Editing a nanobody against a Bifidobacterium DNA-deoxyinosine glycosylase

Target sequence: MDSHVEHHVKHVEHGFGPVWDGTSRVLVMGSMPSPKSREESFYYMHPRNRFWPVMEAVFADPADPTDIAGDTPQSRRGFALRHHVALWDVIASCDIMGASDASIRNAVPNDPTPILAAAPIARIVTTGAKAAQLYRRLIAPALAANGIDVPMTPLPSTSPANASMSLDRLIAVYREAFIPYLP

Starting nanobody (VHH): QVQLQESGGGLVQPGGSLRLSCAASGDTSSIFAMGWYRQAPGHQRELVAVKNNRGYTYYTESVKGRFTISRDNARKMVYLQMNSLKPEDTAVYYCNAVGIPGTSPGSPPYPYWGQGTQVTVSS

Co-folded model of the target and the binder:
Amino acid sequence: MDSHVEHHVKHVEHGFGPVWDGTSRVLVMGSMPSPKSREESFYYMHPRNRFWPVMEAVFADPADPTDIAGDTPQSRRGFALRHHVALWDVIASCDIMGASDASIRNAVPNDPTPILAAAPIARIVTTGAKAAQLYRRLIAPALAANGIDVPMTPLPSTSPANASMSLDRLIAVYREAFIPYLP
Amino acid sequence: QVQLQESGGGLVQPGGSLRLSCAASGDTSSIFAMGWYRQAPGHQRELVAVKNNRGYTYYTESVKGRFTISRDNARKMVYLQMNSLKPEDTAVYYCNAVGIPGTSPGSPPYPYWGQGTQVTVSS
């Protein structure tokens, strides 16, 4: 009798690093990059994801027509850094069956400690309920044990799958969370 | 408006010690954190140790227990005491300072970097 289990488990890695620099004031953490984002090696790259439209609405200087997030990893990286927003995810690697977030096992979290020590991060925000759950389980205890008390604010998912949230509603919620860090 | 000057690098045998110094001058009132990065040939610059103005100190895993970062506020100095040095610690070490964005209009933005000081650990 073979001891192999019936289910198919794949090991998945984040595959790309955080976006940040020494001027970053807010760290945005999702759970794990979507397949499209991993394919493109950058954050929130699914064409229908509302993250970048929301960020433009919140952060872009209306007096500067060149201050846009655009469609490419390079332009989006520049937009985030220019506005002092760092980007990462909670999970560095995990085992998963299919595409089910509920099947995530053996999750290895990313360690934001170097960023939190080296940049003036005032707040972490999570994007989506899964990211908030994982953050509270995998990251928050380790930060507390190290005496790090940077607060986390959970924000709704910008995924098109979050059909209950209109673009205008997302902008309002995200603006409220970011208003203390605006110029 | 912040200048950083490193000193204290050199050649040392494995197991030896060095103390790096970094003097900060200029408008230092907006500094949030000071620390040390290193870059070995063929590698990207990596964070080694940092101490921020909230009292938090971080060390990269490979140097924990061997390196100690400290500050002398009266002299505007930050130090890296490096004990039990290994050949893999060989690198150029850079002092770094970061501050809160928008603190000083018209000044170049953070971060600021020193010129670097060579540390060579050879058997």

Residues are numbered sequentially along each chain, not by an antibody scheme. The site combines a helical stretch of the target, Thr113 to Ala118, with neighbouring loops. At the start, the binder's CDR2 meets the helix, CDR1 lies against target Ala119 and Pro120, and CDR3 reaches target Gly22, Thr23 and His84.

All structures and outcomes here are computed predictions of the interface, not measurements. Each variant edits the binder and is compared with the incumbent, the best design so far.

The first variant, p.Ala33Phe in CDR1, underperforms the starting design in silico by a wide margin. Ala33 only grazes target Ala117, and with phenylalanine no reliable complex is predicted. The ring probably needs more room than this position offers.

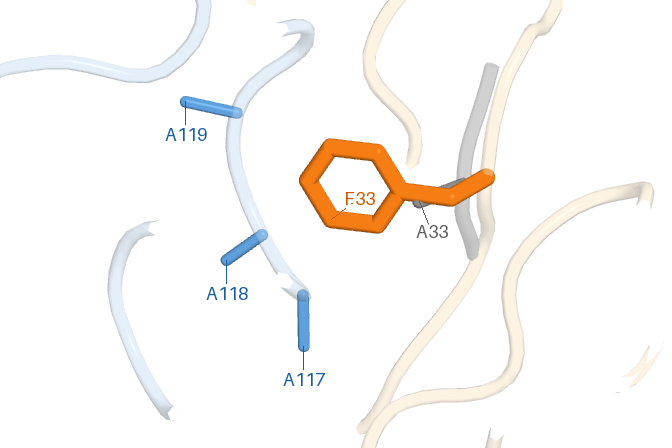
p.Ala33Phe overlaid on the earlier pose near target Ala117, Ala118 and Ala119, with the old side chain gray, the new one orange and target residues blue. Each close-up shows one of several predicted models, with close polar atoms joined by dashes; some don't hold up in repeat predictions, and the text doesn't count them.

Also in CDR1, p.Ser30Gly outperforms in silico and becomes the incumbent. Neither residue makes lasting contact with the target, but binder Ile100 now rests against target Arg25. Glycine's backbone freedom may let the loops settle differently, though the contacts do not establish this.

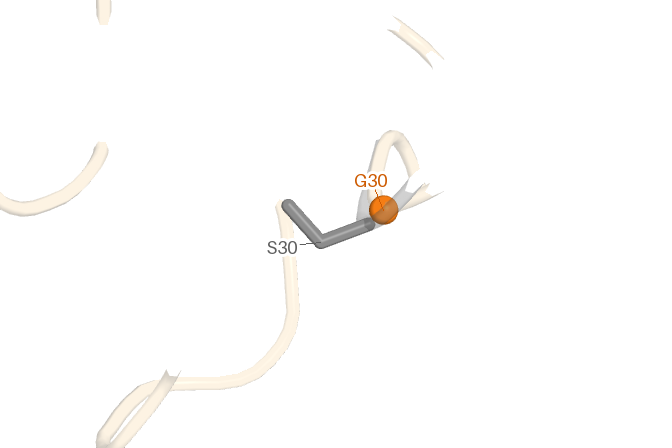
p.Ser30Gly, with no target residue close enough to draw.

With p.Asn52Trp in CDR2, the design underperforms heavily in silico. Asn52 hydrogen-bonds to the backbone of target Ala117, whereas the tryptophan variant has no dependable pose. A compact amide suits an exposed backbone group, and the bulky indole probably cannot take its place.

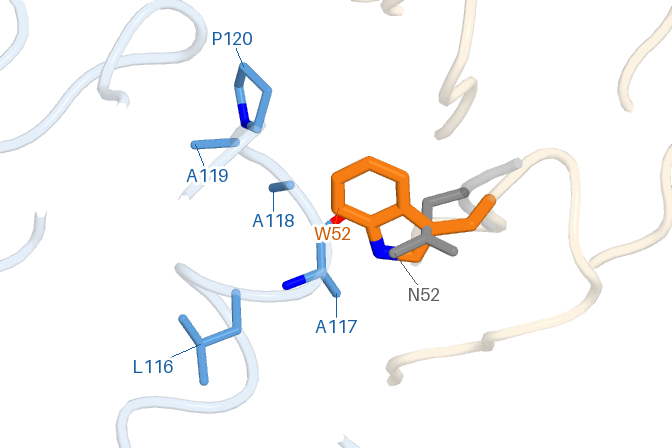
p.Asn52Trp overlaid on the earlier pose beside target Leu116 to Pro120.

The next variant combines p.Thr57Ile, p.Gly106Ser and p.Pro111Gln, and greatly outperforms in silico. Positions 57 in CDR2 and 106 in CDR3 stay clear of the target. Pro111, also in CDR3, only brushed target Thr23, but Gln111 packs against it and hydrogen-bonds to the backbone of target Gly22. Binder Pro101 gains a backbone hydrogen bond to target Arg25 and contact with target Pro183, while binder Tyr110 meets target Thr23. This variant alone cannot apportion credit, and all three edits carry forward.

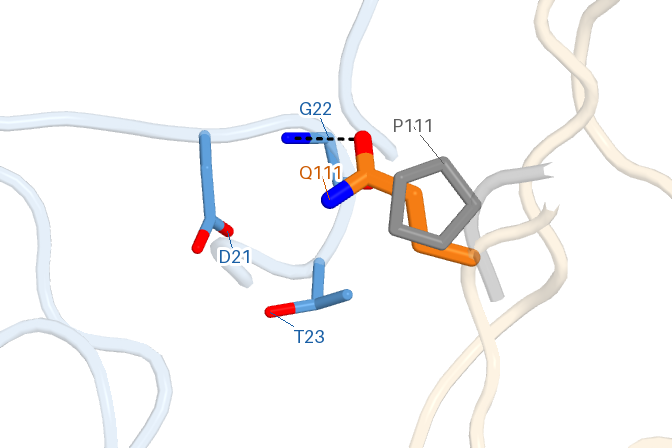
p.Pro111Gln beside target Asp21, Gly22 and Thr23.

Together, p.Asn52Val, p.Tyr58Leu and p.Pro109His underperform severely in silico. The incumbent has Asn52 bonded to the backbone of target Ala117, Tyr58 against target Pro114, and Pro109 skimming target Thr23. The variant yields no trustworthy pose. Valine's side chain cannot hydrogen-bond and leucine lacks a flat ring, but no single edit can be blamed.

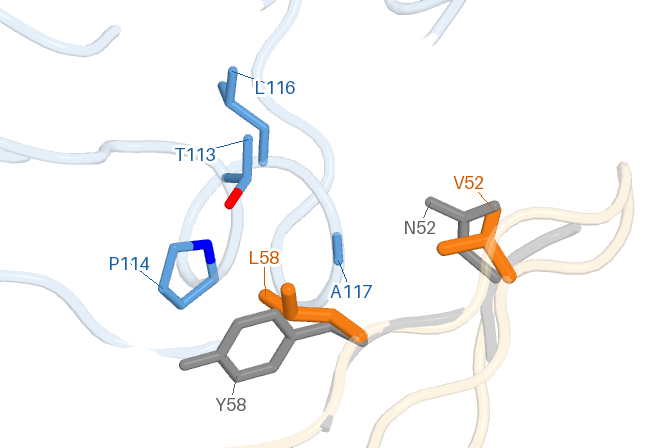
p.Tyr58Leu and p.Asn52Val overlaid on the earlier pose near target Thr113, Pro114, Leu116 and Ala117.

The reversion p.Gln111Pro underperforms by a large margin in silico. The bond to target Gly22 disappears, as do the contacts recently gained by binder Pro101 and Tyr110. Because Ile57 and Ser106 remain, this isolates position 111 as important to the earlier improvement. Either glutamine's contacts help, or proline's constrained backbone holds CDR3 in a less suitable shape.

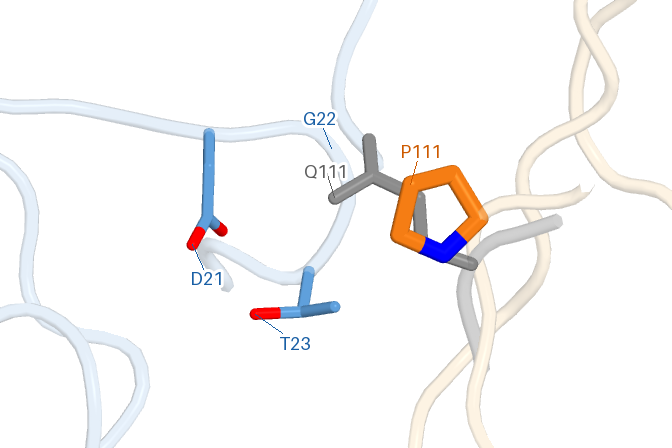
p.Gln111Pro beside target Asp21, Gly22 and Thr23.

A variant carrying p.Phe32Ile, p.Val50Ser and p.Val98Ser greatly underperforms in silico. In the incumbent, Phe32 covers target Ala119 and Pro120, Val50 meets target Ala117 and Ala118, and Val98 lies on target Gly22. No credible pose remains after the edits. Losing nonpolar surface in all three CDRs is a plausible cause, although the effects cannot be separated.

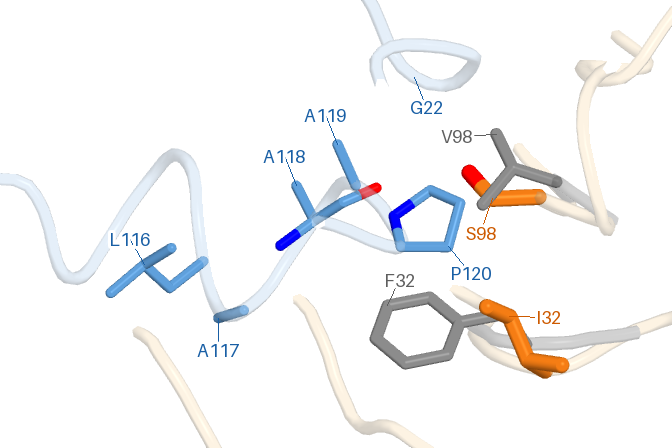
p.Phe32Ile and p.Val98Ser overlaid on the earlier pose near target Gly22 and Leu116 to Pro120.

In CDR3, p.Pro109Arg underperforms sharply in silico. Proline's light touch on target Thr23 gives way to no persistent contact, and binder Pro101 loses its backbone bond to target Arg25. Proline may matter here by shaping the loop, a role that a long, flexible arginine would fill poorly.

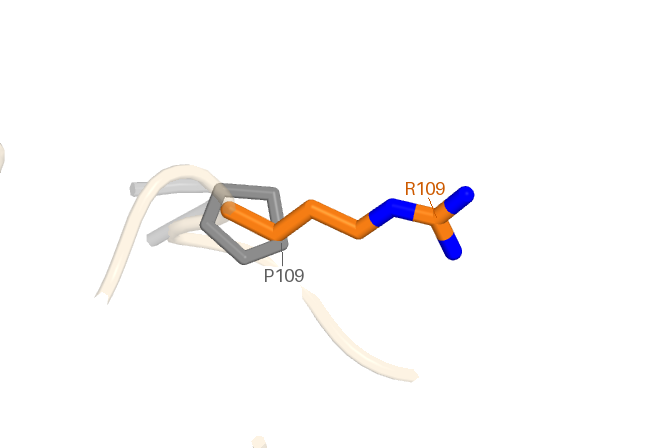
p.Pro109Arg, with no target residue close enough to draw.

The CDR2 edit p.Tyr58Val also underperforms substantially in silico. Tyrosine lies against target Pro114, while valine merely grazes target Ala117. The binder shifts, separating its Leu47 from target Pro114 and its Tyr56 from target Ala117, and breaking Gln111's bond to target Gly22. Aromatic rings pack well on proline, and this pairing appears to help position the whole nanobody.

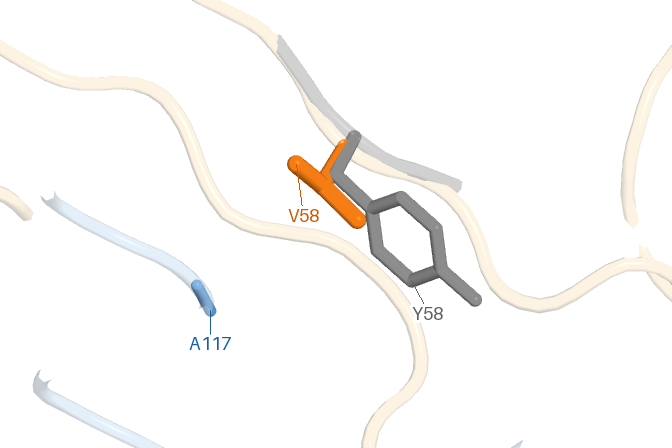
p.Tyr58Val near target Ala117, with the old binder overlaid on the new pose.

Nearby, p.Val50Ala outperforms in silico and is carried forward. Alanine keeps valine's contacts with target Ala117 and Ala118. Binder framework residue Leu47 gains target Trp20 and Ala118, and Asn52 moves its hydrogen bond from the backbone of target Ala117 to that of Leu116. In exchange, binder Pro101 loses its contact with target Thr23 and its bond to Arg25. The smaller side chain probably lets the helix sit more snugly against the binder.

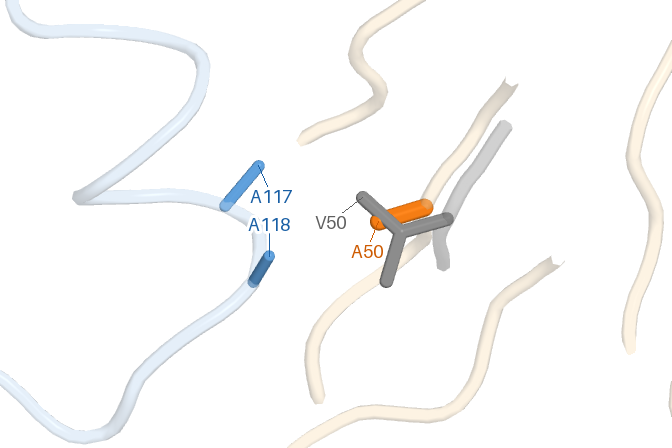
p.Val50Ala beside target Ala117 and Ala118.

Against this new incumbent, p.Pro105His in CDR3 underperforms badly in silico. The backbone of Pro105 hydrogen-bonds to target Arg25, but histidine makes no stable contact. The pose shifts, with binder Leu47 leaving target Trp20 and binder Pro109 leaving target Thr23 and Arg25. Histidine has the same backbone carbonyl, so proline's contribution may be to hold that group in place.

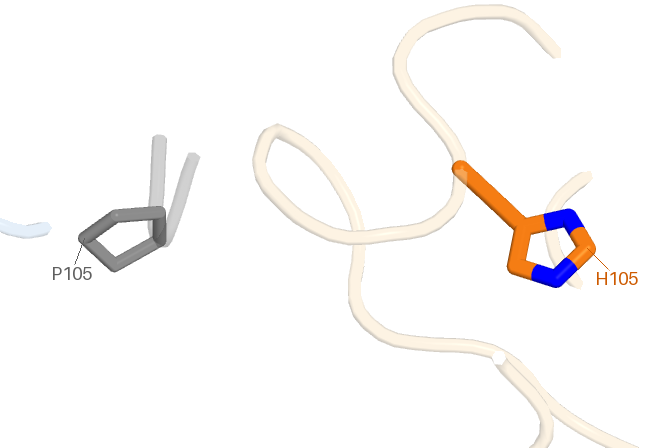
p.Pro105His, with the old binder overlaid on the new pose and no target residue close enough to draw.

The variant p.Gln111Ser roughly matches the incumbent in silico, so glutamine stays. Serine gives up the hydrogen bond and packing at target Gly22 and only brushes Gly22 and Thr23, while binder Ala33 gains contact with target Ala118. Glutamine's bond thus seems dispensable in this background, suggesting that its earlier benefit came partly from removing proline.

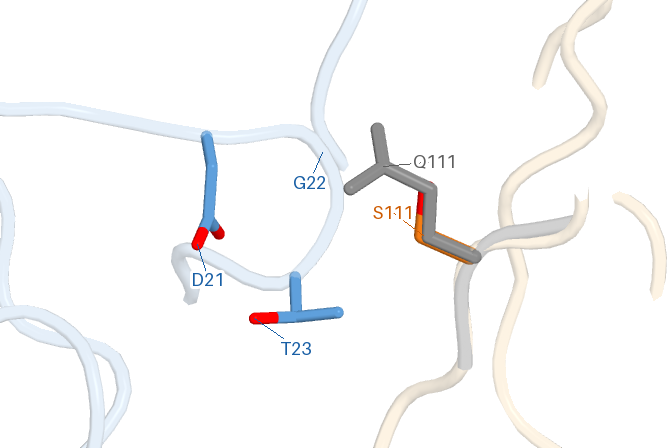
p.Gln111Ser beside target Asp21, Gly22 and Thr23.

Back in CDR2, p.Tyr58Glu greatly underperforms in silico. The ring that covered target Pro114 is gone, and the complex can no longer be modelled with confidence. Like valine, glutamate lacks a broad aromatic face, and it would also bring a charge to a nonpolar patch.

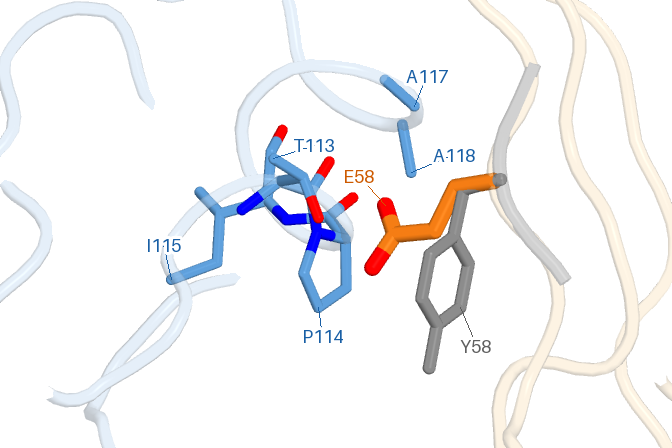
p.Tyr58Glu overlaid on the earlier pose near target Thr113, Pro114, Ile115, Ala117 and Ala118.

In the same loop, p.Tyr56Ser underperforms by a long way in silico. Tyr56 hydrogen-bonds to target Thr113 and packs against Thr113, Ala117, Asn146 and Ile148, whereas serine only just reaches Ile148. Both have a hydroxyl, but the ring evidently supplies the necessary reach and surface.

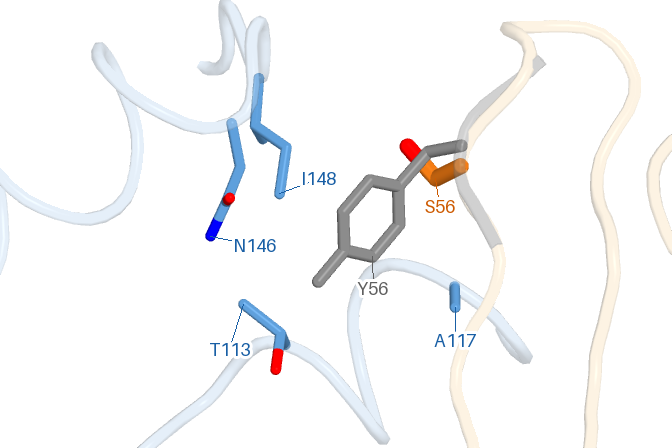
p.Tyr56Ser among target Thr113, Ala117, Asn146 and Ile148.

Combining p.Val98Leu, p.Pro105Leu and p.Gln111Tyr gives a variant that severely underperforms in silico. In the incumbent, Val98 meets target Gly22 and Pro120, Pro105 bonds to target Arg25, and Gln111 bonds to target Gly22. The variant has no reliable pose. Three larger CDR3 side chains may crowd the site or reshape the loop, and their individual roles are unresolved.

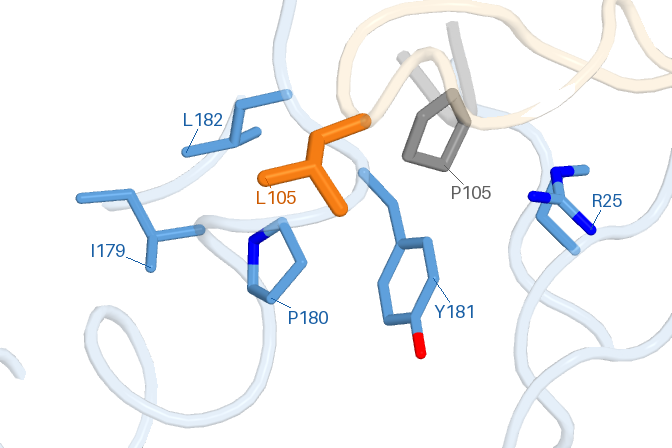
p.Pro105Leu overlaid on the earlier pose near target Arg25 and Ile179 to Leu182.

In CDR1, p.Ala33Lys underperforms heavily in silico. Alanine lightly touches target Ala117 and Ala118, and with lysine no convincing complex is predicted. Lysine and phenylalanine differ in chemistry but are both large, which points to limited space.

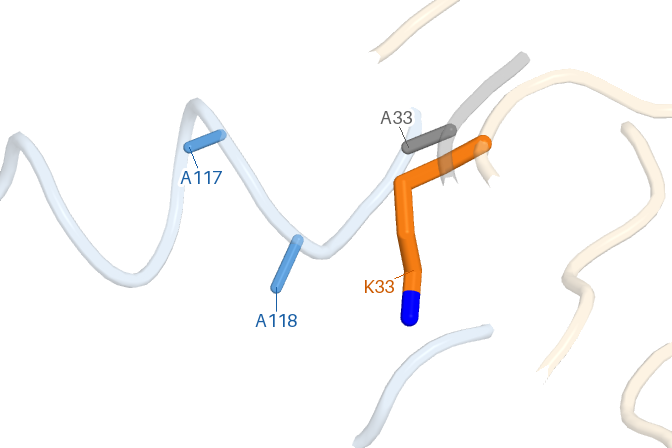
p.Ala33Lys beside target Ala117 and Ala118.

The CDR3 edit p.Tyr110Lys likewise underperforms greatly in silico. Tyr110 only skims target Gly22 and Thr23, yet lysine keeps no regular contact and the binder adopts a different pose. Such light contacts do not explain the effect, though the ring may support the loop's fold.

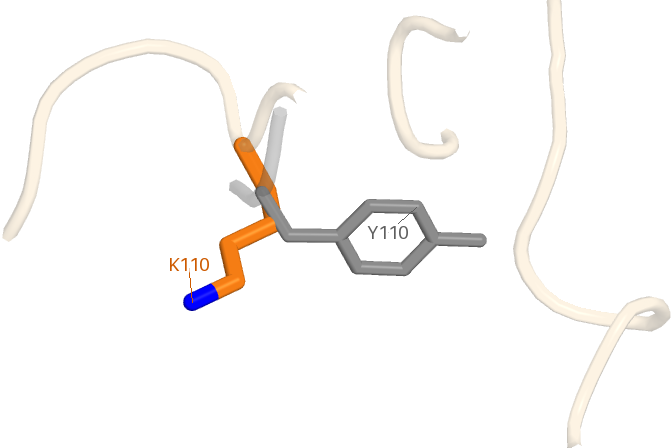
p.Tyr110Lys, with the old binder overlaid on the new pose and no target residue close enough to draw.

The best design overall carries p.Ser30Gly, p.Val50Ala, p.Thr57Ile, p.Gly106Ser and p.Pro111Gln. It far outperforms the starting nanobody in silico, and its interface is predicted with confidence.

Final sequence: QVQLQESGGGLVQPGGSLRLSCAASGDTSGIFAMGWYRQAPGHQRELVAAKNNRGYIYYTESVKGRFTISRDNARKMVYLQMNSLKPEDTAVYYCNAVGIPGTSPSSPPYQYWGQGTQVTVSS

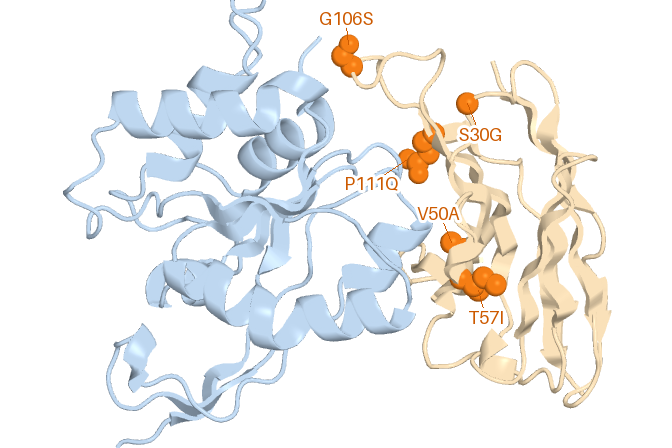
The final complex, with the target pale blue, the binder pale orange and side chains that differ from the start shown as orange spheres.

At the target's helix, the predictions favor small, nonpolar binder residues facing Ala117 and Ala118, namely alanine at 33 and 50. Around them they favor aromatic rings, with Tyr58 on target Pro114 and Tyr56 spanning target Thr113 to Ile148, and a compact Asn52 bonded to the target backbone. Binder Phe32, Leu47, Val98 and Ile100 add nonpolar packing around target Trp20 and Pro120, although none is tested alone.

At the target loop from Gly22 to Arg25, the predictions favor a CDR3 that keeps Pro105, Pro109 and Tyr110, with glutamine or serine at 111. They disfavor bulk at binder positions 33 and 52, loss of the rings at 56 and 58, positive charges at 109 and 110, and proline at 111.